The target is a bacterial papain cysteine protease protein, possibly a single domain of it: MAQHLNQMKGCLASGYPFIIGFAVYESFESKKVAETGHAPMPAHAEKMLGGHCVLVVGYDDAHQRFILRNSWGVAWGMEGYFTLPYGYLMDPNLSSDFWTIRLVAA

The starting binder is a nanobody: QVQLQESGGGLVQPGGSLRLSCAASGFIEDILAMRWYRQAPGEEREFVAFIFIAVGITNYADSVKGRFTISRDNGKNTLYLQMNSLKPEDTAVYFCVAQSLNGPDSWGQGTQVTVSS

Modelled complex:
């Protein structure tokens, strides 16, 4: 867990965003998240609505959140971005399918 | 609980430049992102520029791309908007806005920018 988190942060700090799939729960599709981009950990009673692939572009250690780019337009979230708690990406029941995007030097 | 104070507005000729500042104080640790908005008389508020505090990712309205630059001062809680190649349509009151994780957005009082011959 901690080493996995450090690997993700190290990748981002080196300028390499990565793709994830994450489990979308009811709170993610709430009006509050659409307006603020502040997605919570799902509550116990929430139903899973499906999976969604997004780009992880950074992190904010002061708030313990990853910063992600959504594909739902610039009016959604934080100018098309949103944040997830670190615990979301560290829980294999909530996220998976990590893929890096790199520029290949010729 | 976050207080924002804009400065640097004024009268400038078309093609000129201004740099707006926004000093943040109070409970600033909760701020995730900051923005500039503007509002001309009789118009709705218009998004201008956005920055994530922790990582410096920025976004701009199409009308200002290439002319305006949002930035922060390292070690000081001050947001800037560098405004180049100013046009009469940039005339507006410019507002600094802080988006917090655990609370409502905080808005400054605004600073007037007037672009006129």
């Amino acid at each position: 867990m901690a080493q996995h988190l450090n690997q993700m942060k190290g990748c981002l700090a080196s300028g390499y965003p990565f793709i994830i799939g994450f489990a979308v729960y009811e709170s993610f599709e709430s009006k509050k998240v659409a307006e603020t981009g502040h997605a919570p950990m799902p509550a116990h009673a929430e139903k899973m609505l499906g999976g969604h692939c997004v780009l992880v572009v950074g992190y904010d250690d002061a708030h313990q959140r990853f910063i992600l780019r959504n594909s739902w337009g610039v009016a959604w979230g934080m100018e098309g971005y949103f944040t997830l708690p670190y615990g979301y990406l560290m829980d294999p029941n909530l996220s998976s399918d990590f893929w890096t995007i790199r520029l290949v030097a010729a | 609980q976050v207080q924002l104070q804009e400065s640097g507005g004024g009268l400038v000729q078309p093609g000129g430049s201004l740099r707006l500042s926004c000093a943040a104080s109070g409970f600033i640790e909760d701020i995730l992102a900051m923005r500039w908005y503007r509002q001309a008389p009789g118009e709705e508020r218009e998004f201008v520029a956005f920055i994530f505090i922790a990582v410096g990712i920025t976004n701009y309205a199409d009308s200002v791309k290439g002319r305006f630059t949002i930035s922060r001062d390292n070690g000081k809680n001050t947001l800037y908007l560098q405004m180049n190649s100013l046009k009469p349509e940039d005339t507006a009151v410019y507002f600094c806005v802080a988006q917090s994780l655990n609370g409502p957005d905080s808005w400054g009082q605004g600073t007037q920018v007037t672009v006129s011959s």

The site combines nonpolar target side chains (V57, I67, M78 and the ring of Y81) with two histidines (H38, H63) and two acids (D60, E79). The binder's CDR2 covers much of the nonpolar surface, CDR1 reaches target H63, M78 and E79, and CDR3 lies by target T36, H38 and R65. Numbering is sequential along each chain and follows no antibody scheme.

All structures and binding outcomes here are computational predictions, not measurements. Each mutant is made from the working design, the best so far, and compared with it.

## Mutant 1: Q99N/L101W

With Q99N/L101W, the binder is predicted to bind far less tightly, and the starting design stays. In CDR3, Q99 hydrogen-bonds to the target's T36 backbone and touches its M78, while L101 rests against target H38, H63 and R65. The mutant cannot be placed reliably. A shorter amide could lose reach, or the large indole could crowd the site, but this pair cannot separate the two effects.

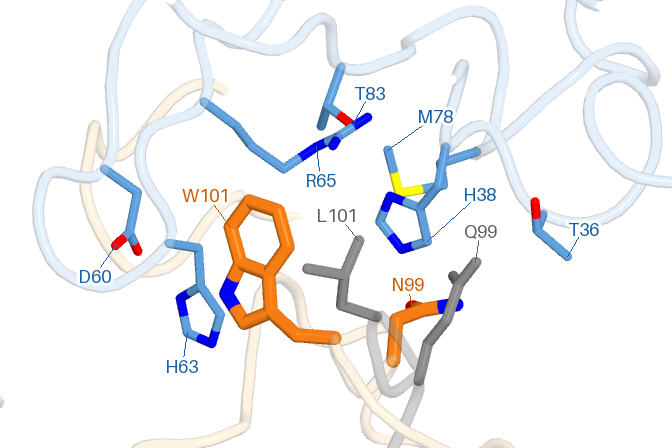
Q99N/L101W near target T36, H38, H63, R65 and M78, with old side chains gray, new ones orange and target residues blue. Throughout, dashed lines are the polar contacts of just the one model drawn; only those that persist from model to model count as bonds in the text.

## Mutant 2: I57F

I57F makes the binder far inferior to the working design in predicted binding, and is dropped. I57, in CDR2, sits against target V57 and Y81. With phenylalanine no dependable binding mode emerges, suggesting that a rigid ring fits poorly where a branched aliphatic chain lay.

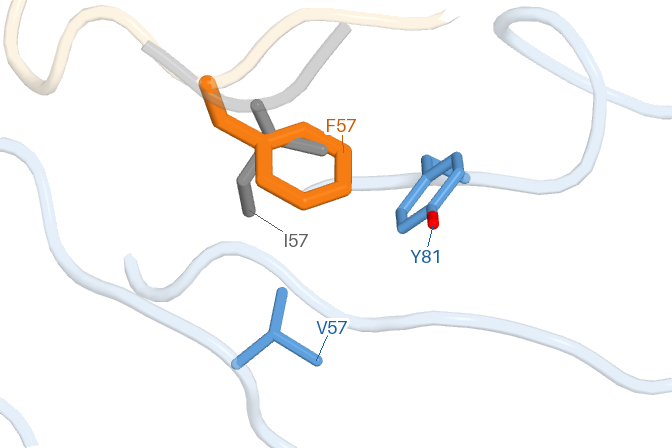
I57F beside target V57 and Y81.

## Mutant 3: F52I

The F52I substitution enhances predicted affinity and is carried forward. This CDR2 position keeps its target partners, I67, M78 and Y81. Nearby, binder A33 gains contact with target M78 and binder V55 with target G58, while binder L32 leaves M78 and the binder's S100 backbone loses its hydrogen bond to target H38. The smaller side chain may let the loops settle more comfortably.

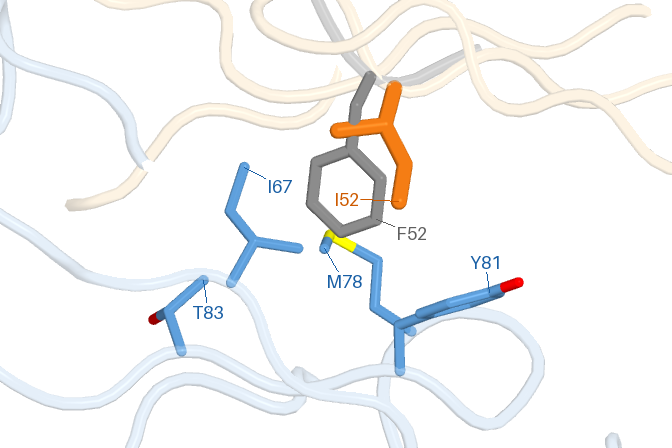
F52I among target I67, M78, Y81 and T83.

## Mutant 4: R35Y

The computed binding outcome for R35Y is a large loss, so arginine stays. R35, in CDR1, forms a salt bridge with target E79, whereas the mutant has no reliable placement. In this background, a neutral ring apparently fails to make up for the charge pair.

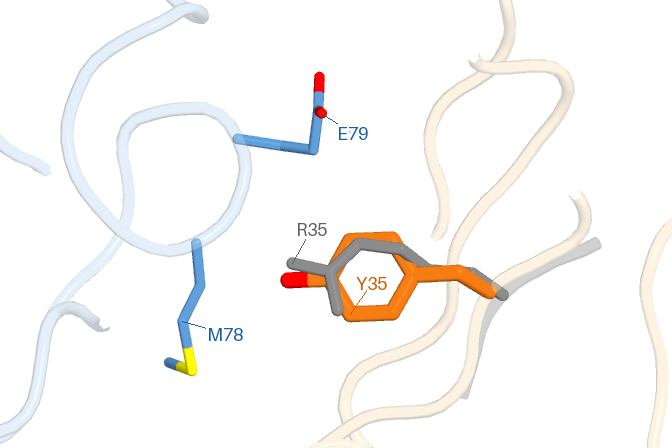
R35Y beside target M78 and E79.

## Mutant 5: L32F/I52L

With L32F/I52L, the modelled binder holds the target far less tightly, and neither mutation is kept. In CDR1, F32 retains leucine's contacts with target H38 and H63 and adds target D60, M78 and T83. However, binder L52 loses target I67, and binder A33 loses M78. Crowding by the ring or altered branching at 52 could be responsible; touching more residues need not mean a better fit.

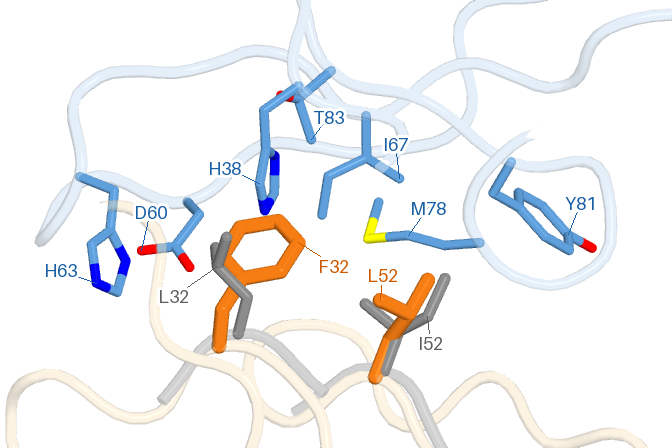
L32F/I52L with target H38, D60, H63, I67, M78, Y81 and T83.

## Mutant 6: Q99N

In predicted binding, Q99N makes the binder superior to the working design, and it is adopted. Asparagine preserves glutamine's hydrogen bonds to the target's T36 backbone and H38, as well as its contact with target M78. Binder F50 gains target Y81, while the binder's D30 backbone loses a hydrogen bond to target H63. A shorter amide may make the same bonds with less flexibility to surrender. This points to L101W as the liability in mutant 1, although that mutant also lacks F52I.

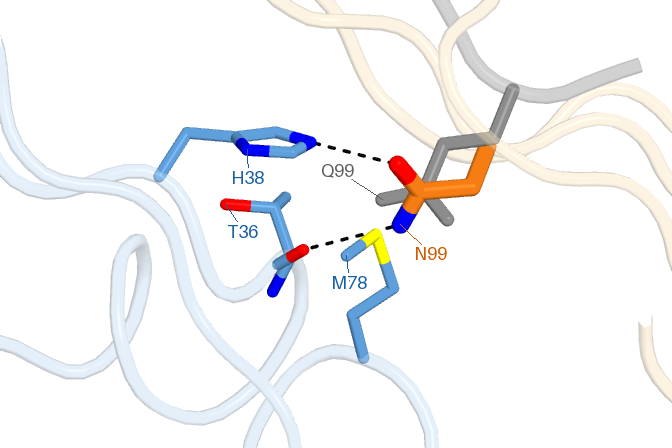
Q99N near target T36, H38 and M78.

## Mutant 7: S100A

The S100A substitution is about neutral for predicted affinity and is not retained. Either residue at this CDR3 position only grazes target H38, so the hydroxyl probably contributes little.

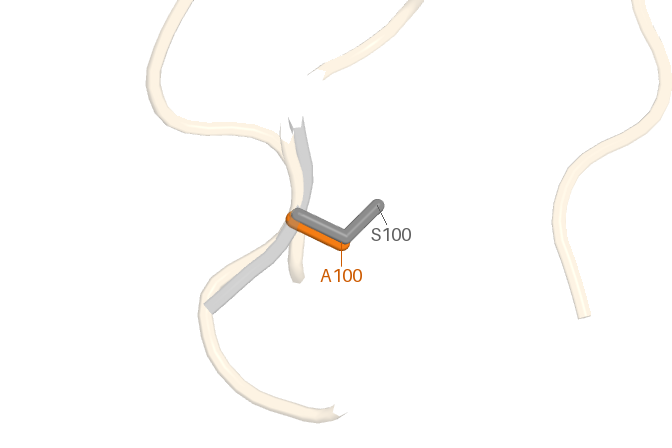
S100A, with no target residue close enough to be drawn.

## Mutant 8: D30T/A54F

For D30T/A54F, the predicted outcome is a large loss, and the pair is discarded. Beforehand, D30 in CDR1 brushes target H63, and A54 in CDR2 lies against target D60. The mutant yields no trustworthy complex. Phenylalanine may overfill a space suited to a methyl group, though an effect of T30 on its loop cannot be excluded.

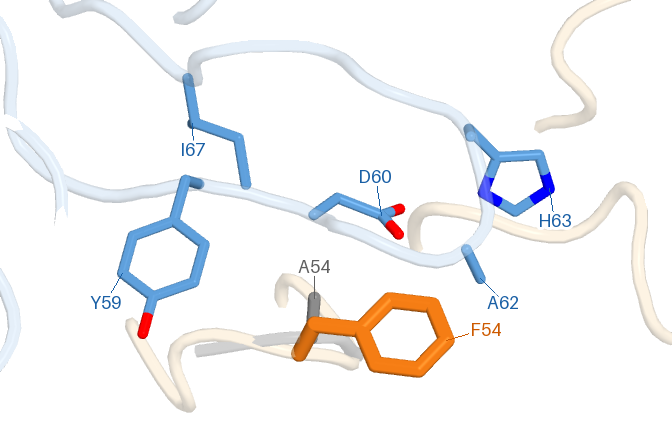
A54F near target Y59, D60, A62, H63 and I67.

## Mutant 9: F50W

With F50W, binding is expected to be much weaker, so phenylalanine remains. F50, in CDR2, spans target M78, E79 and Y81; tryptophan keeps the latter two but loses the methionine. Aromatic rings pair well with methionine, but the larger indole perhaps cannot adopt the orientation needed here.

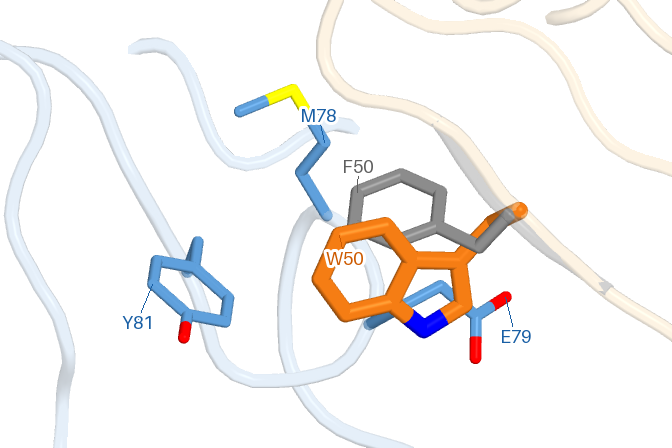
F50W beside target M78, E79 and Y81.

## Mutant 10: I57N

I57N leaves the binder inferior to the working design in computed binding, and is set aside. Asparagine trades isoleucine's packing against target V57 and Y81 for a hydrogen bond to that tyrosine. The bond probably does not repay the lost nonpolar contact and the cost of stripping water from an amide. Together with I57F, this suggests that both shape and hydrophobicity matter.

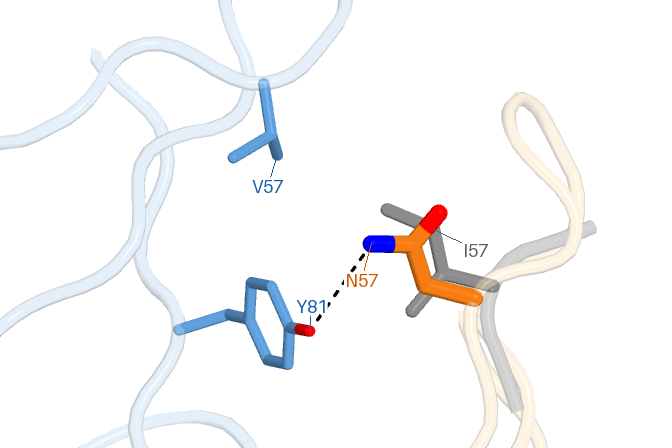
I57N beside target V57 and Y81.

## Mutant 11: E29S/G103E

The E29S/G103E substitutions are roughly neutral for modelled affinity, and the working design stands. Position 29, in CDR1, hydrogen-bonds to target H63 through its backbone, which serine also does. In CDR3, G103 only skims target T36, and glutamate finds no lasting partner. Neither position seems to offer much through a side chain.

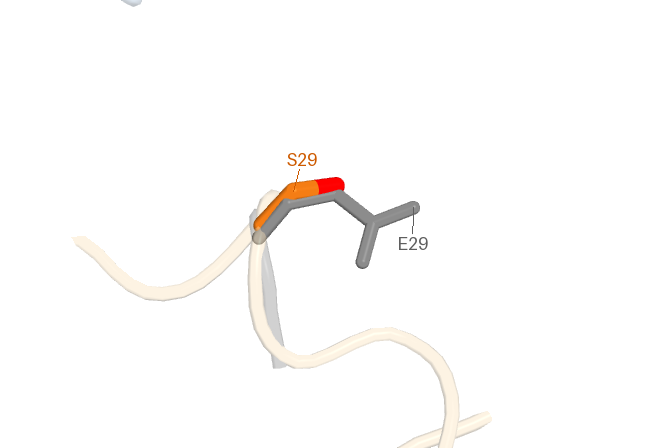
E29S, with no target residue near enough to appear.

## Mutant 12: R35Y/D105N

Against the working design, the predicted outcome for R35Y/D105N is a gain, and both mutations are kept. Y35 still lies against target E79 but gives up arginine's salt bridge. In CDR3, D105 has no stable target contact, whereas N105 lightly touches target E35 and T36.

Removing a negative charge near an acidic surface may offset the loss of arginine's positive one. However, this binder differs from mutant 4 by Q99N as well as D105N, so the reversal cannot be assigned to either alone.

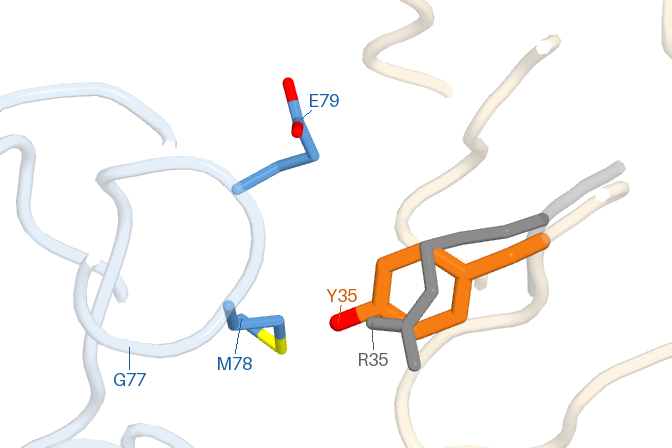
R35Y near target G77, M78 and E79.

## Mutant 13: Y35H/I57V

With Y35H/I57V, the binder is predicted to bind much less tightly, and neither is adopted. H35 keeps tyrosine's contact with target E79 and adds a hydrogen bond to it; binder Y37 gains one too. The binder's new valine still touches target Y81 but no longer reaches target V57. That loss fits the sensitivity seen at position 57, though histidine may share the blame.

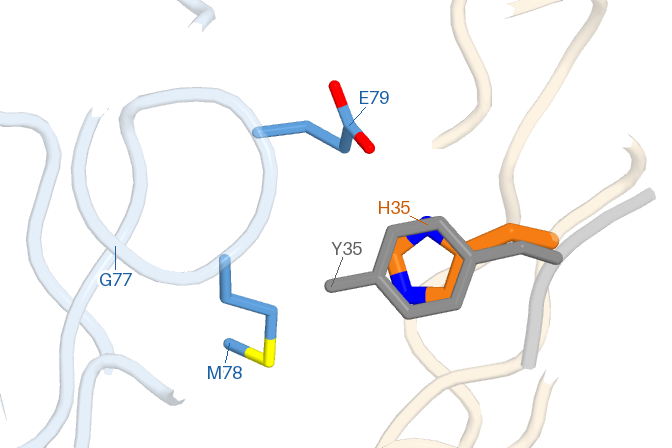
Y35H near target G77, M78 and E79.

## Mutant 14: A54R

In modelled binding, A54R makes the binder inferior to the working design, so alanine stays. Arginine maintains the contact with target D60 and adds a salt bridge to it. The contacts alone do not explain the loss; desolvating and confining a long side chain may cost more than the charge pair returns.

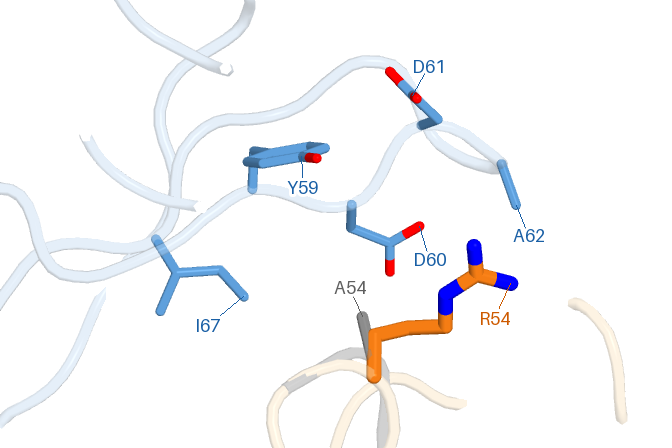
A54R near target Y59, D60, D61, A62 and I67.

## Mutant 15: L32V/A33S

The L32V/A33S substitutions enhance predicted affinity and enter the working design. In CDR1, V32 keeps target H38 and exchanges target H63 for M78, while S33 retains only a trace of alanine's contact with that methionine. Binder Y35 now meets M78 as binder I52 leaves it, and binder N59 gains a hydrogen bond to target E79. The benefit may lie in this repacking, with neither mutation's share isolated.

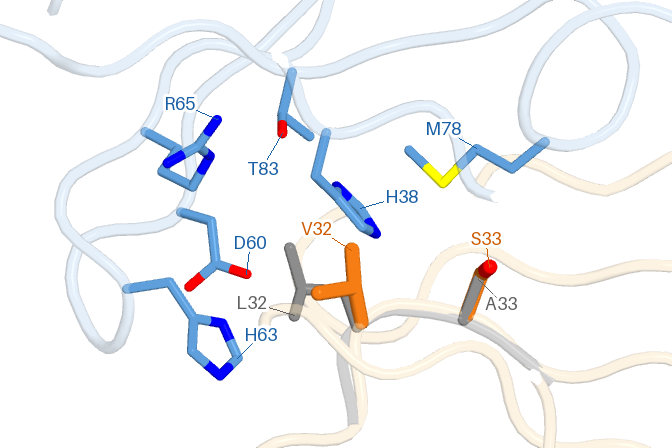
L32V/A33S with target H38, D60, H63, R65, M78 and T83.

## Mutant 16: V55I

The computed outcome for V55I is essentially a wash, and valine remains. At this CDR2 position, isoleucine keeps the contact with target I67 and also reaches target G58, apparently to little effect.

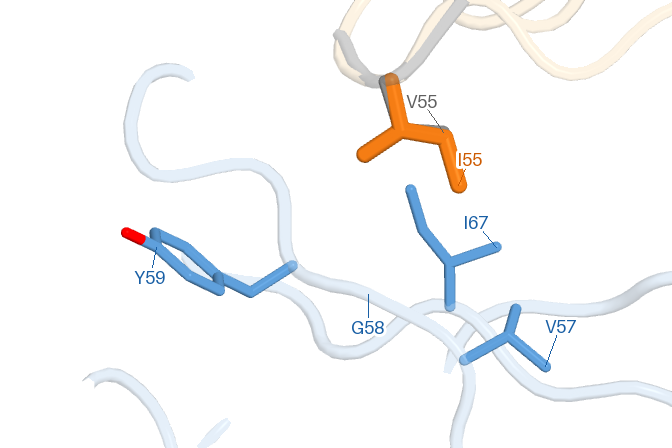
V55I near target V57, G58, Y59 and I67.

## What the target favors

The best design carries L32V/A33S/R35Y/F52I/Q99N/D105N. It has a confidently modelled interface and is predicted to bind far better than the starting nanobody.

Its sequence is: QVQLQESGGGLVQPGGSLRLSCAASGFIEDIVSMYWYRQAPGEEREFVAFIIIAVGITNYADSVKGRFTISRDNGKNTLYLQMNSLKPEDTAVYFCVANSLNGPNSWGQGTQVTVSS

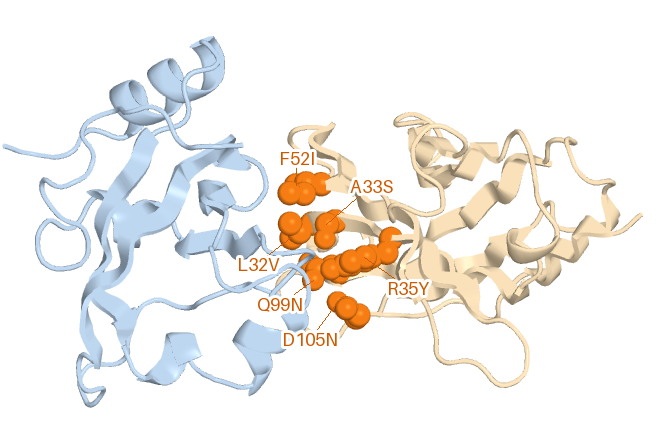
The final complex, with the target pale blue, the binder pale orange and side chains that differ from the start as orange spheres.

The predictions favor closely fitted nonpolar side chains over target V57, I67, M78 and Y81. CDR2 supplies phenylalanine at 50, isoleucine at 52 and 57, and valine or isoleucine at 55, with a small alanine at 54 against target D60. In CDR1, V32 and Y35 meet target M78, each favored alongside its companion mutation, A33S and D105N respectively.

At the polar parts of the site, the favored design uses a short amide at binder 99 to bond with target T36 and H38, and keeps L101 against target H38, H63 and R65. Binder F47, F50 and N59 engage target E79. Binder positions 29, 100 and 103 tolerate the changes tried.

The predictions disfavor a larger ring at binder 50, an aromatic or amide side chain at 57, and arginine at 54. Bulky rings at 32, 54 and 101 are also suspect, though each is tested only in a pair. On this surface, preserving the fit appears to matter more than adding a hydrogen bond or salt bridge.